# Design review: a nanobody against a Bacillales DUF551 protein

The target is a DUF551 domain-containing protein from Bacillales, possibly a single domain of it.

Target sequence: MERLTDEVQTGVFATLKNHKSESGEFSKYEAFYNYSFAVTRLKQFEDAVAPHPIDEWHEDIGDVLWWLFPIQEPPYCGSPLDSNWPNFHTHWTPLIIPGEPDFQNSKEV

Starting nanobody: QVQLVESGGGLVQAGGSLRLSCAASGSVFSDNPSGWYRQAPGKQRELVAAINRRDEIRYADSVKGRFTLSRDNAKNTVYLQMNSLKPEDTAVYYCNVWVKRVYWGQGTQVTVSS

Modelled complex:
Amino acid sequence: MERLTDEVQTGVFATLKNHKSESGEFSKYEAFYNYSFAVTRLKQFEDAVAPHPIDEWHEDIGDVLWWLFPIQEPPYCGSPLDSNWPNFHTHWTPLIIPGEPDFQNSKEV
Amino acid sequence: QVQLVESGGGLVQAGGSLRLSCAASGSVFSDNPSGWYRQAPGKQRELVAAINRRDEIRYADSVKGRFTLSRDNAKNTVYLQMNSLKPEDTAVYYCNVWVKRVYWGQGTQVTVSS
Repeated sequence: MERLTDEVQTGVFATLKNHKSESGEFSKYEAFYNYSFAVTRLKQFEDAVAPHPIDEWHEDIGDVLWWLFPIQEPPYCGSPLDSNWPNFHTHWTPLIIPGEPDFQNSKEV
Repeated sequence: QVQLVESGGGLVQAGGSLRLSCAASGSVFSDNPSGWYRQAPGKQRELVAAINRRDEIRYADSVKGRFTLSRDNAKNTVYLQMNSLKPEDTAVYYCNVWVKRVYWGQGTQVTVSS
């Protein structure tokens, strides 16, 4: 996931990347937009790392990452519908699909 | 709908044995993953033993060598043979099965006294 914040090193707690006031002041509309954007992205991070119990999975959800806690092995990617699904995991997390890479920036042979 | 009924729990002395049974309302175990979980008071439900669609069985480290999962597809029943029981095995034991989603039984109490 894309990081929304910079580290606090100068007495500023954090700022939104590319959402800074030109004058150093924010209108109430700019403040609402920045807050709403940050909270929406925080929720995406919280959802992506929050494990769900196996009771909440059903076939309409599709493939997910399956975890055995405590974690001692990589997650299984798939679903209980797979013939080789291991059936020992305790939790799952959503499968986060990355954006397509920029192929024009990959100029190596 | 799938209904599961566990039985065979009870009070047993440490070092003793119990055999749990999980009967299904239909022929579900031959084609679907199933397993046994347990929950002690104040703790989260944890894996005990599970079997996948390829009949590969995994046990929790804490029960490996002492507990044995088996299945009788003709009787629509899954078993958990528990040997060398310890007080820390005290819990409610649940069976489950995966048919498009997970179904659980109501549980059976196992109490191991020292």

The target's site combines helical residues Ile54, Asp55 and Glu59, nearby Trp57, His58 and Trp66, and a loop from Pro80 to His89. Numbering runs sequentially along each chain, not by an antibody scheme. All structures and outcomes here are computed, not measured.

## 1. Asn52 to Trp, Arg58 to Ile

In the binder's CDR2, Asn52 rests on target Pro86 and Arg58 on target Phe88. The predicted binding outlook for these swaps is negative. No reliable pose emerges, so the cause is unclear.

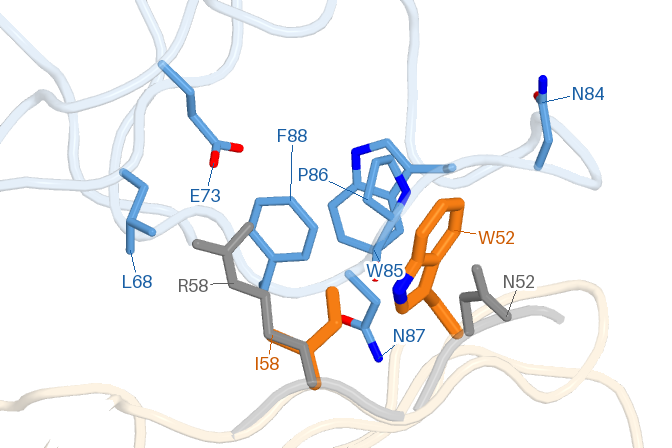
Asn52 to Trp and Arg58 to Ile overlaid on the earlier pose, with old side chains gray, new ones orange and target residues, including Pro86 and Phe88, blue. These views use one predicted model apiece and draw its polar contacts as dashes; a bond that most other predictions lack is treated as absent in the text.

## 2. Ala50 to His, Val102 to Tyr

Ala50 in CDR2 touches target Asn87, and Val102 in CDR3 touches target Asp55. The computed effect on binding, judged against the running best, is a reduction. The binder's placement is uncertain; either ring may be too bulky.

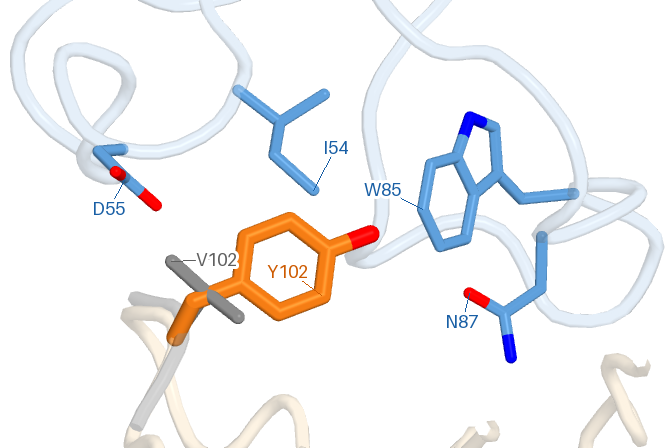
Val102 to Tyr on the earlier pose, with target Ile54 and Asp55.

## 3. Asn52 to Phe, Arg101 to Phe

Asn52 meets target Pro86, while CDR3's Arg101 lies against target His58. This mutant is predicted to underperform the running best. Its contacts are unresolved, but a second loss with a ring at 52 suggests aromatics fit poorly there.

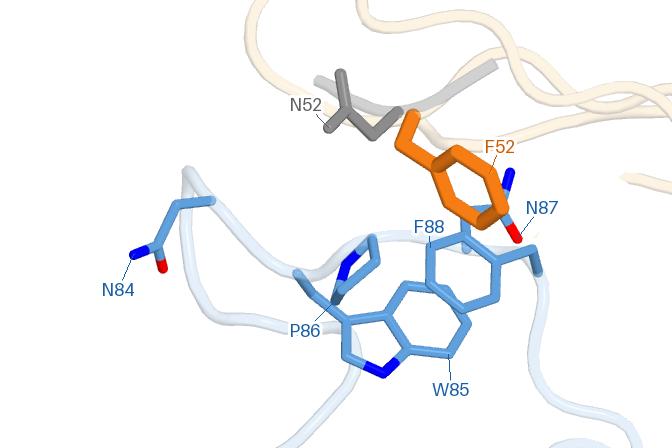
Asn52 to Phe on the earlier pose, with target Trp85 and Pro86.

## 4. Ser34 to Met, Ala50 to Leu

Both residues meet target Asn87, CDR1's Ser34 through a backbone hydrogen bond. The modelled binding outlook is negative. The complex is poorly defined, perhaps because larger side chains crowd the target loop.

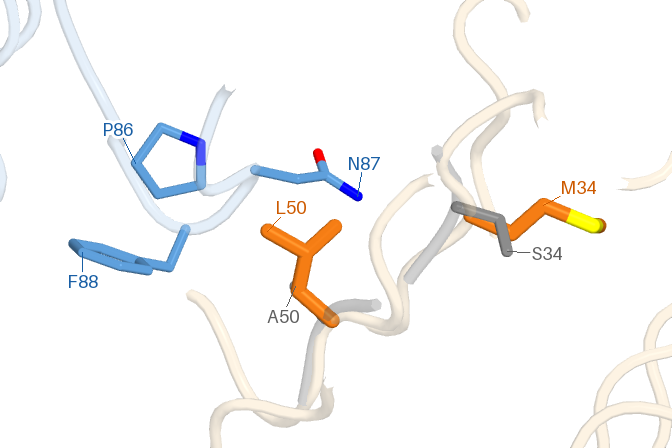
Ser34 to Met and Ala50 to Leu on the earlier pose, with target Asn87 and Phe88.

## 5. Glu56 to Gln, Val102 to Gln

CDR2's Glu56 has no lasting target contact, while Val102 leans on target Asp55. The expected effect on binding is a reduction. Without a dependable pose, neither swap can be singled out.

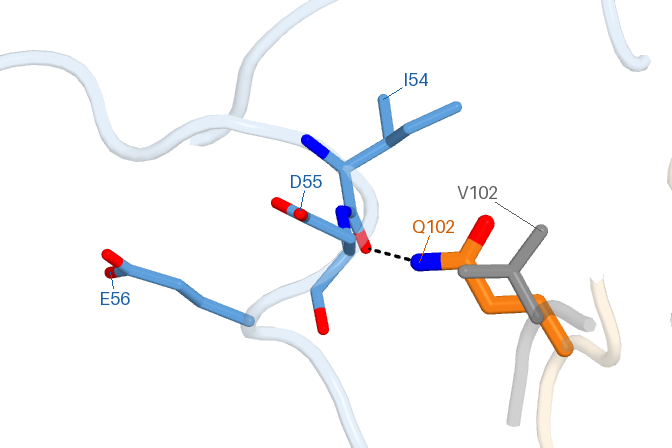
Val102 to Gln, with target Ile54, Asp55 and Glu56.

## 6. Arg58 to Asn, Val102 to Phe

Arg58 contacts target Phe88, and Val102 target Asp55. In the prediction, the binder underperforms the running best. Its position is doubtful, though Phe at 102, like Tyr, may be oversized.

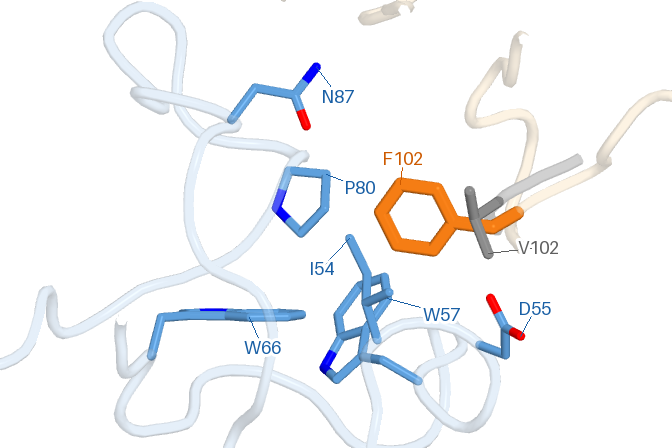
Val102 to Phe, with target Ile54, Asp55 and Trp57.

## 7. Arg53 to Trp, Arg54 to Asn

Both CDR2 arginines touch target Ser83; Arg53 also hydrogen-bonds to the target's Pro80 backbone, and Arg54 reaches target Asn84. The computed binding outlook is negative. No trustworthy pose results, but losing Arg53's hydrogen bond is a possible cause.

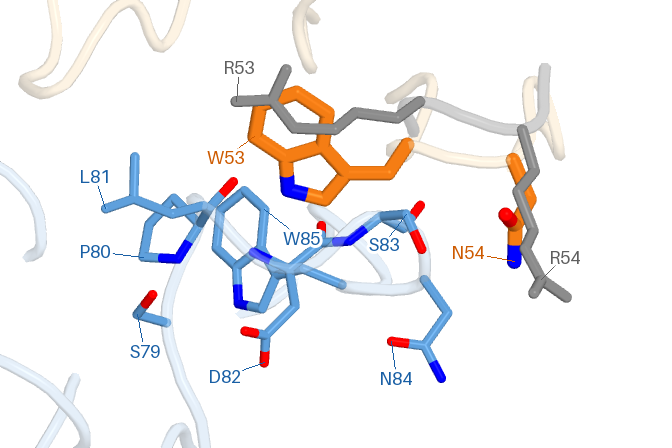
Arg53 to Trp and Arg54 to Asn on the earlier pose, with target Pro80, Ser83 and Asn84.

## 8. Ile57 to Leu, Val102 to Arg

CDR2's Ile57 makes no consistent target contact, and Val102 sits against target Asp55. The predicted effect on binding is a reduction. The geometry is unsettled, so nothing supports a salt bridge from the new arginine to that aspartate.

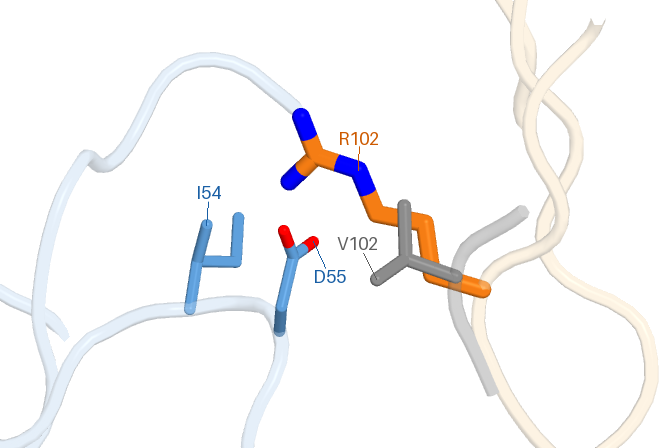
Val102 to Arg, with target Ile54 and Asp55.

## 9. Asn52 to Ser, Lys100 to Gln

Asn52 touches target Pro86. CDR3's Lys100 holds target Glu59 through packing, a salt bridge and a hydrogen bond between backbones. The mutant is expected to perform like the running best, which remains the starting design.

Ser52 keeps its contact, and Gln100 loses only the salt bridge. The charge at 100 therefore appears dispensable.

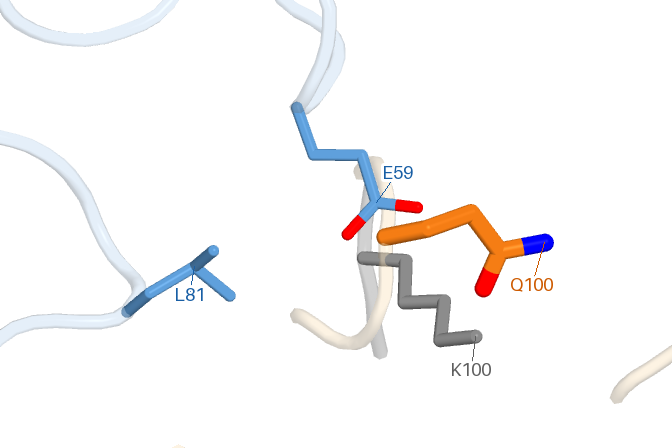
Lys100 to Gln, with target Glu59 and Leu81.

## 10. Arg54 to Ala, Val102 to Gln

Arg54 lies along target Ser83 and Asn84, and Val102 against target Asp55. The modelled binding outlook is negative. Contacts cannot be assigned, but another loss with Gln102 hints that this position prefers a nonpolar group.

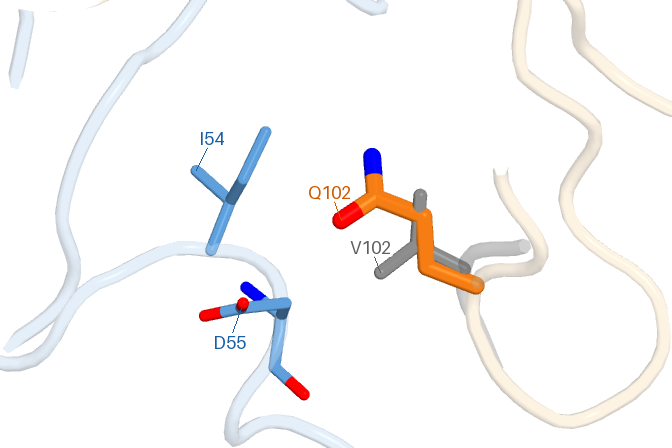
Val102 to Gln, with target Ile54 and Asp55.

## 11. Pro33 to Ala, Val102 to Ile

CDR1's Pro33 rests on target Trp85 and Asn87, and Val102 on target Asp55. The binder is predicted to outperform the running best, and both swaps carry forward.

Ala33 retains the Asn87 contact, while Ile102 packs against target Ile54. Framework Tyr37 now touches that isoleucine too, and binder Arg53 hydrogen-bonds to the target's Leu81 backbone. Better burial of target Ile54 plausibly helps, although removing the rigid proline may also contribute.

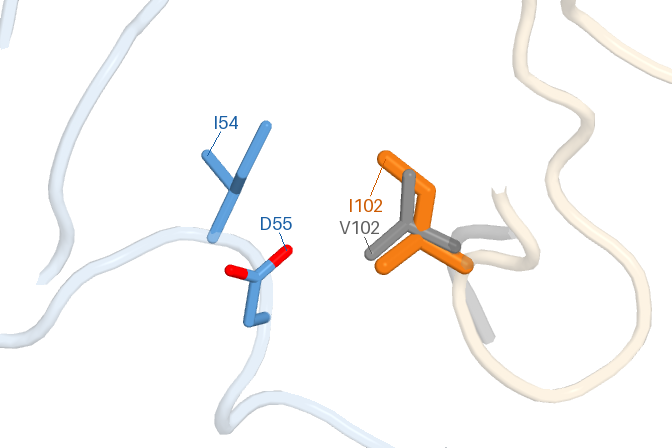
Val102 to Ile, with target Ile54 and Asp55.

## 12. Asn52 to Tyr, Arg53 to His

In the running best, Asn52 and Arg53 hydrogen-bond to the target backbone at Trp85 and Leu81, respectively, and Arg53 touches target Ser83. The computed effect on binding is a large reduction. No clear arrangement emerges; the rings may be unable to reproduce those bonds.

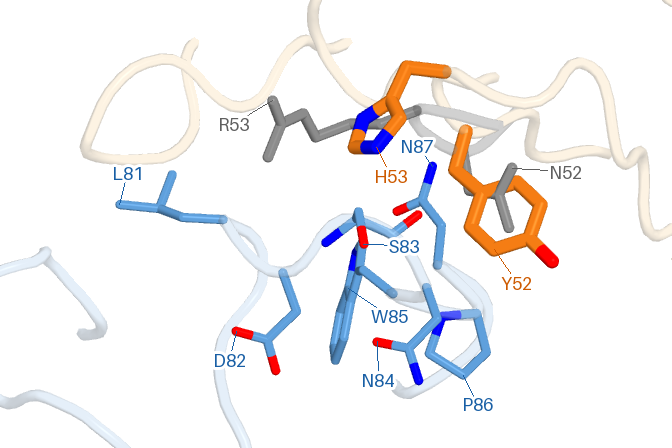
Asn52 to Tyr and Arg53 to His, with target Leu81, Ser83 and Trp85.

## 13. Arg58 to Tyr, Ile102 to Arg

Arg58 meets target Phe88, and Ile102 covers target Ile54. The predicted binding outlook is strongly negative. The pose is unreliable, but a charge beside that hydrophobic residue is a likely cost.

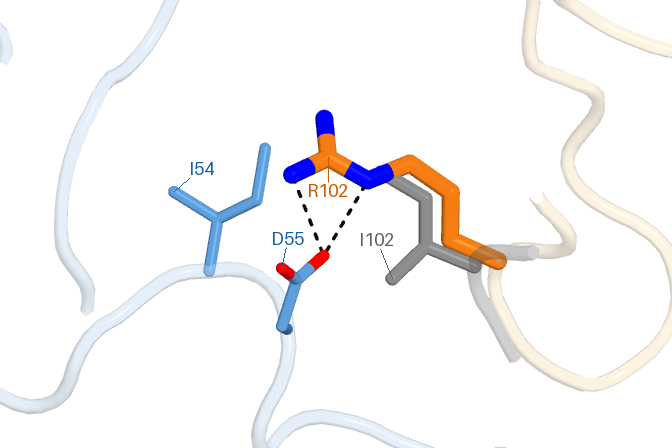
Ile102 to Arg, with target Ile54 and Asp55.

## 14. Arg58 to His, Lys100 to Thr

Arg58 leans on target Phe88, and Lys100 still has its packing, backbone bond and salt bridge with target Glu59. As modelled, the binder outperforms the running best, so both swaps stay.

Binder His58 keeps the Phe88 contact, and Thr100 gives up only the salt bridge. No new contact explains the gain, though shorter side chains may cost less to immobilize.

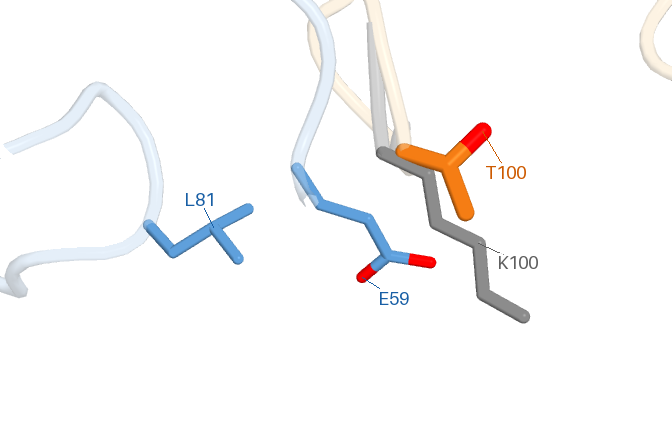
Lys100 to Thr, with target Glu59 and Leu81.

## 15. Asn52 to Val, Arg54 to Tyr

Asn52 bonds to the target's Trp85 backbone, and Arg54 touches target Ser83 and Asn84. The expected binding outlook is strongly negative.

Val52 touches target Pro86 but cannot make the side-chain hydrogen bond. Tyr54 keeps only target Ser83, which binder Arg53 no longer contacts. The grip on the loop probably loosens, through either swap or both.

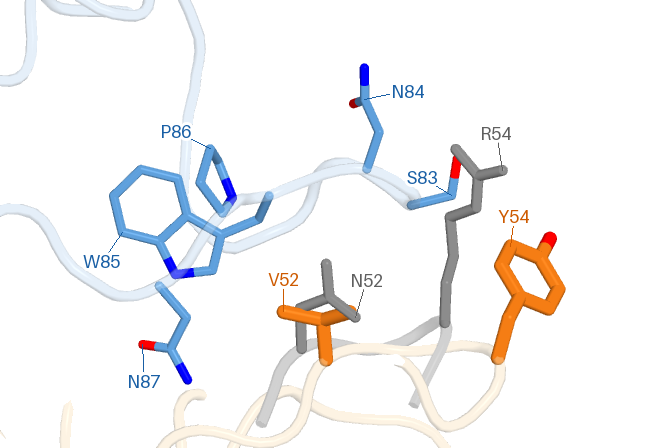
Asn52 to Val and Arg54 to Tyr, with target Ser83 through Asn87.

## 16. Ala50 to Val, Arg54 to Asn

Ala50 contacts target Asn87, and Arg54 target Ser83 and Asn84. The predicted effect on binding is an improvement, and both swaps join the running best.

Val50 now reaches target Phe88 as well. Asn54 leaves target Asn84 but stays against Ser83, hydrogen-bonding to its backbone through both main chain and side chain. Binder Arg53 also settles against target Leu81. Modest extra bulk and a short polar group seem to suit this loop, though their contributions cannot be separated.

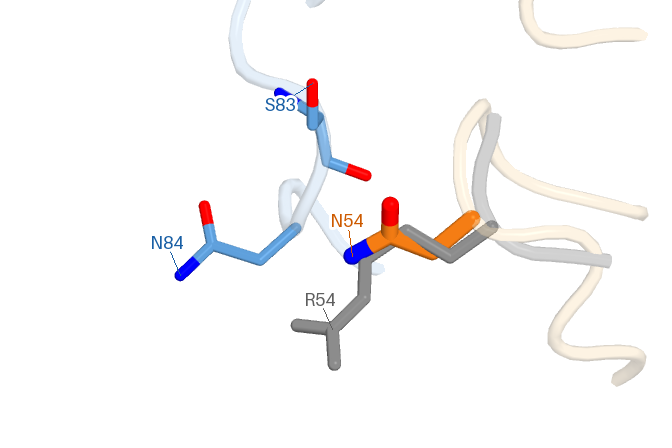
Arg54 to Asn, with target Ser83 and Asn84.

## 17. Asn52 to Gln, Thr100 to Gly

Asn52 bonds to the target's Trp85 backbone, while Thr100 packs against target Glu59 and pairs with its backbone. The mutant is computed to perform like the running best, and neither swap is kept.

Gln52 trades its hydrogen bond for packing along target Asn84, Trp85 and Pro86, and Gly100 retains only the backbone bond. The gains and losses may cancel.

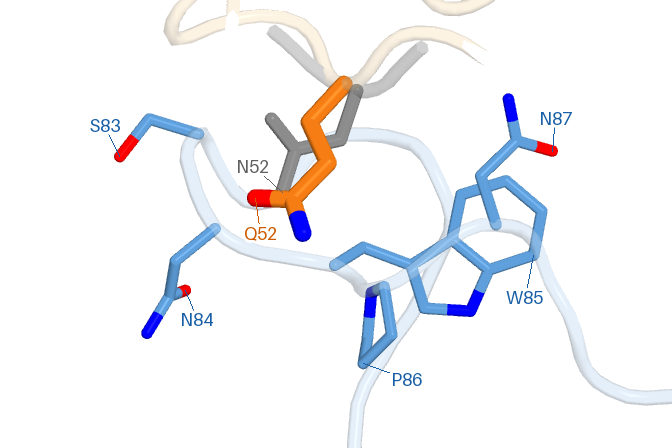
Asn52 to Gln, with target Asn84, Trp85 and Pro86.

## What this target wants

The best design is mutant 16, predicted to bind far better than the start. It carries Pro33 to Ala, Ala50 to Val, Arg54 to Asn, Arg58 to His, Lys100 to Thr and Val102 to Ile.

Final sequence: QVQLVESGGGLVQAGGSLRLSCAASGSVFSDNASGWYRQAPGKQRELVAVINRNDEIHYADSVKGRFTLSRDNAKNTVYLQMNSLKPEDTAVYYCNVWVTRIYWGQGTQVTVSS

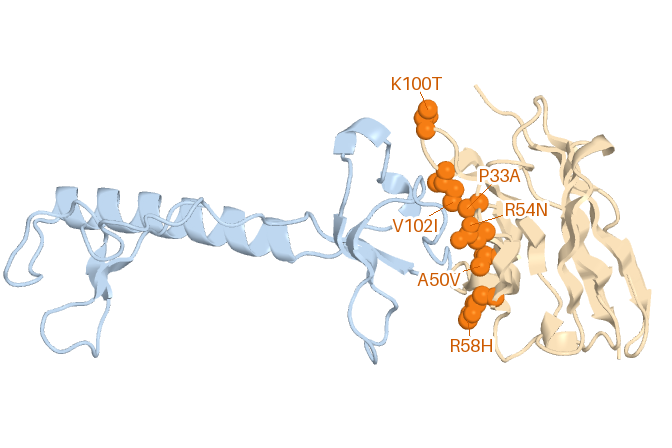
The final complex, with the target pale blue, the binder pale orange and side chains that differ from the start as orange spheres.

Because swaps come in pairs, preferences at single positions are inferences. At the target's helical patch, the predictions favor covering Ile54 with binder Tyr37, Trp104 and an aliphatic residue at 102, preferably Ile. Target Asp55 takes a salt bridge from binder Arg45 and hydrogen bonds from Arg101 and Trp104. Binder position 100 bonds to target Glu59 through its backbone and needs no charge. Binder Trp98, never varied, spans the site, touching target Ile54, Trp57, Trp66, Pro80 and Trp85 and hydrogen-bonding to Asn87.

Along the target loop, the predictions favor polar side chains that bond to its backbone: binder Asn52, Arg53 and Asn54, with Ser or Gln apparently tolerated at 52. Compact binder residues Ala33 and Val50 flank target Asn87, which takes backbone hydrogen bonds from binder Ser34 and Ile51. Binder Leu47, Val50 and His58 cover target Phe88.

In the binder, the predictions argue against aromatics or Val at 52, rings at 53, His or Leu at 50, and aromatic, polar or positively charged side chains at 102.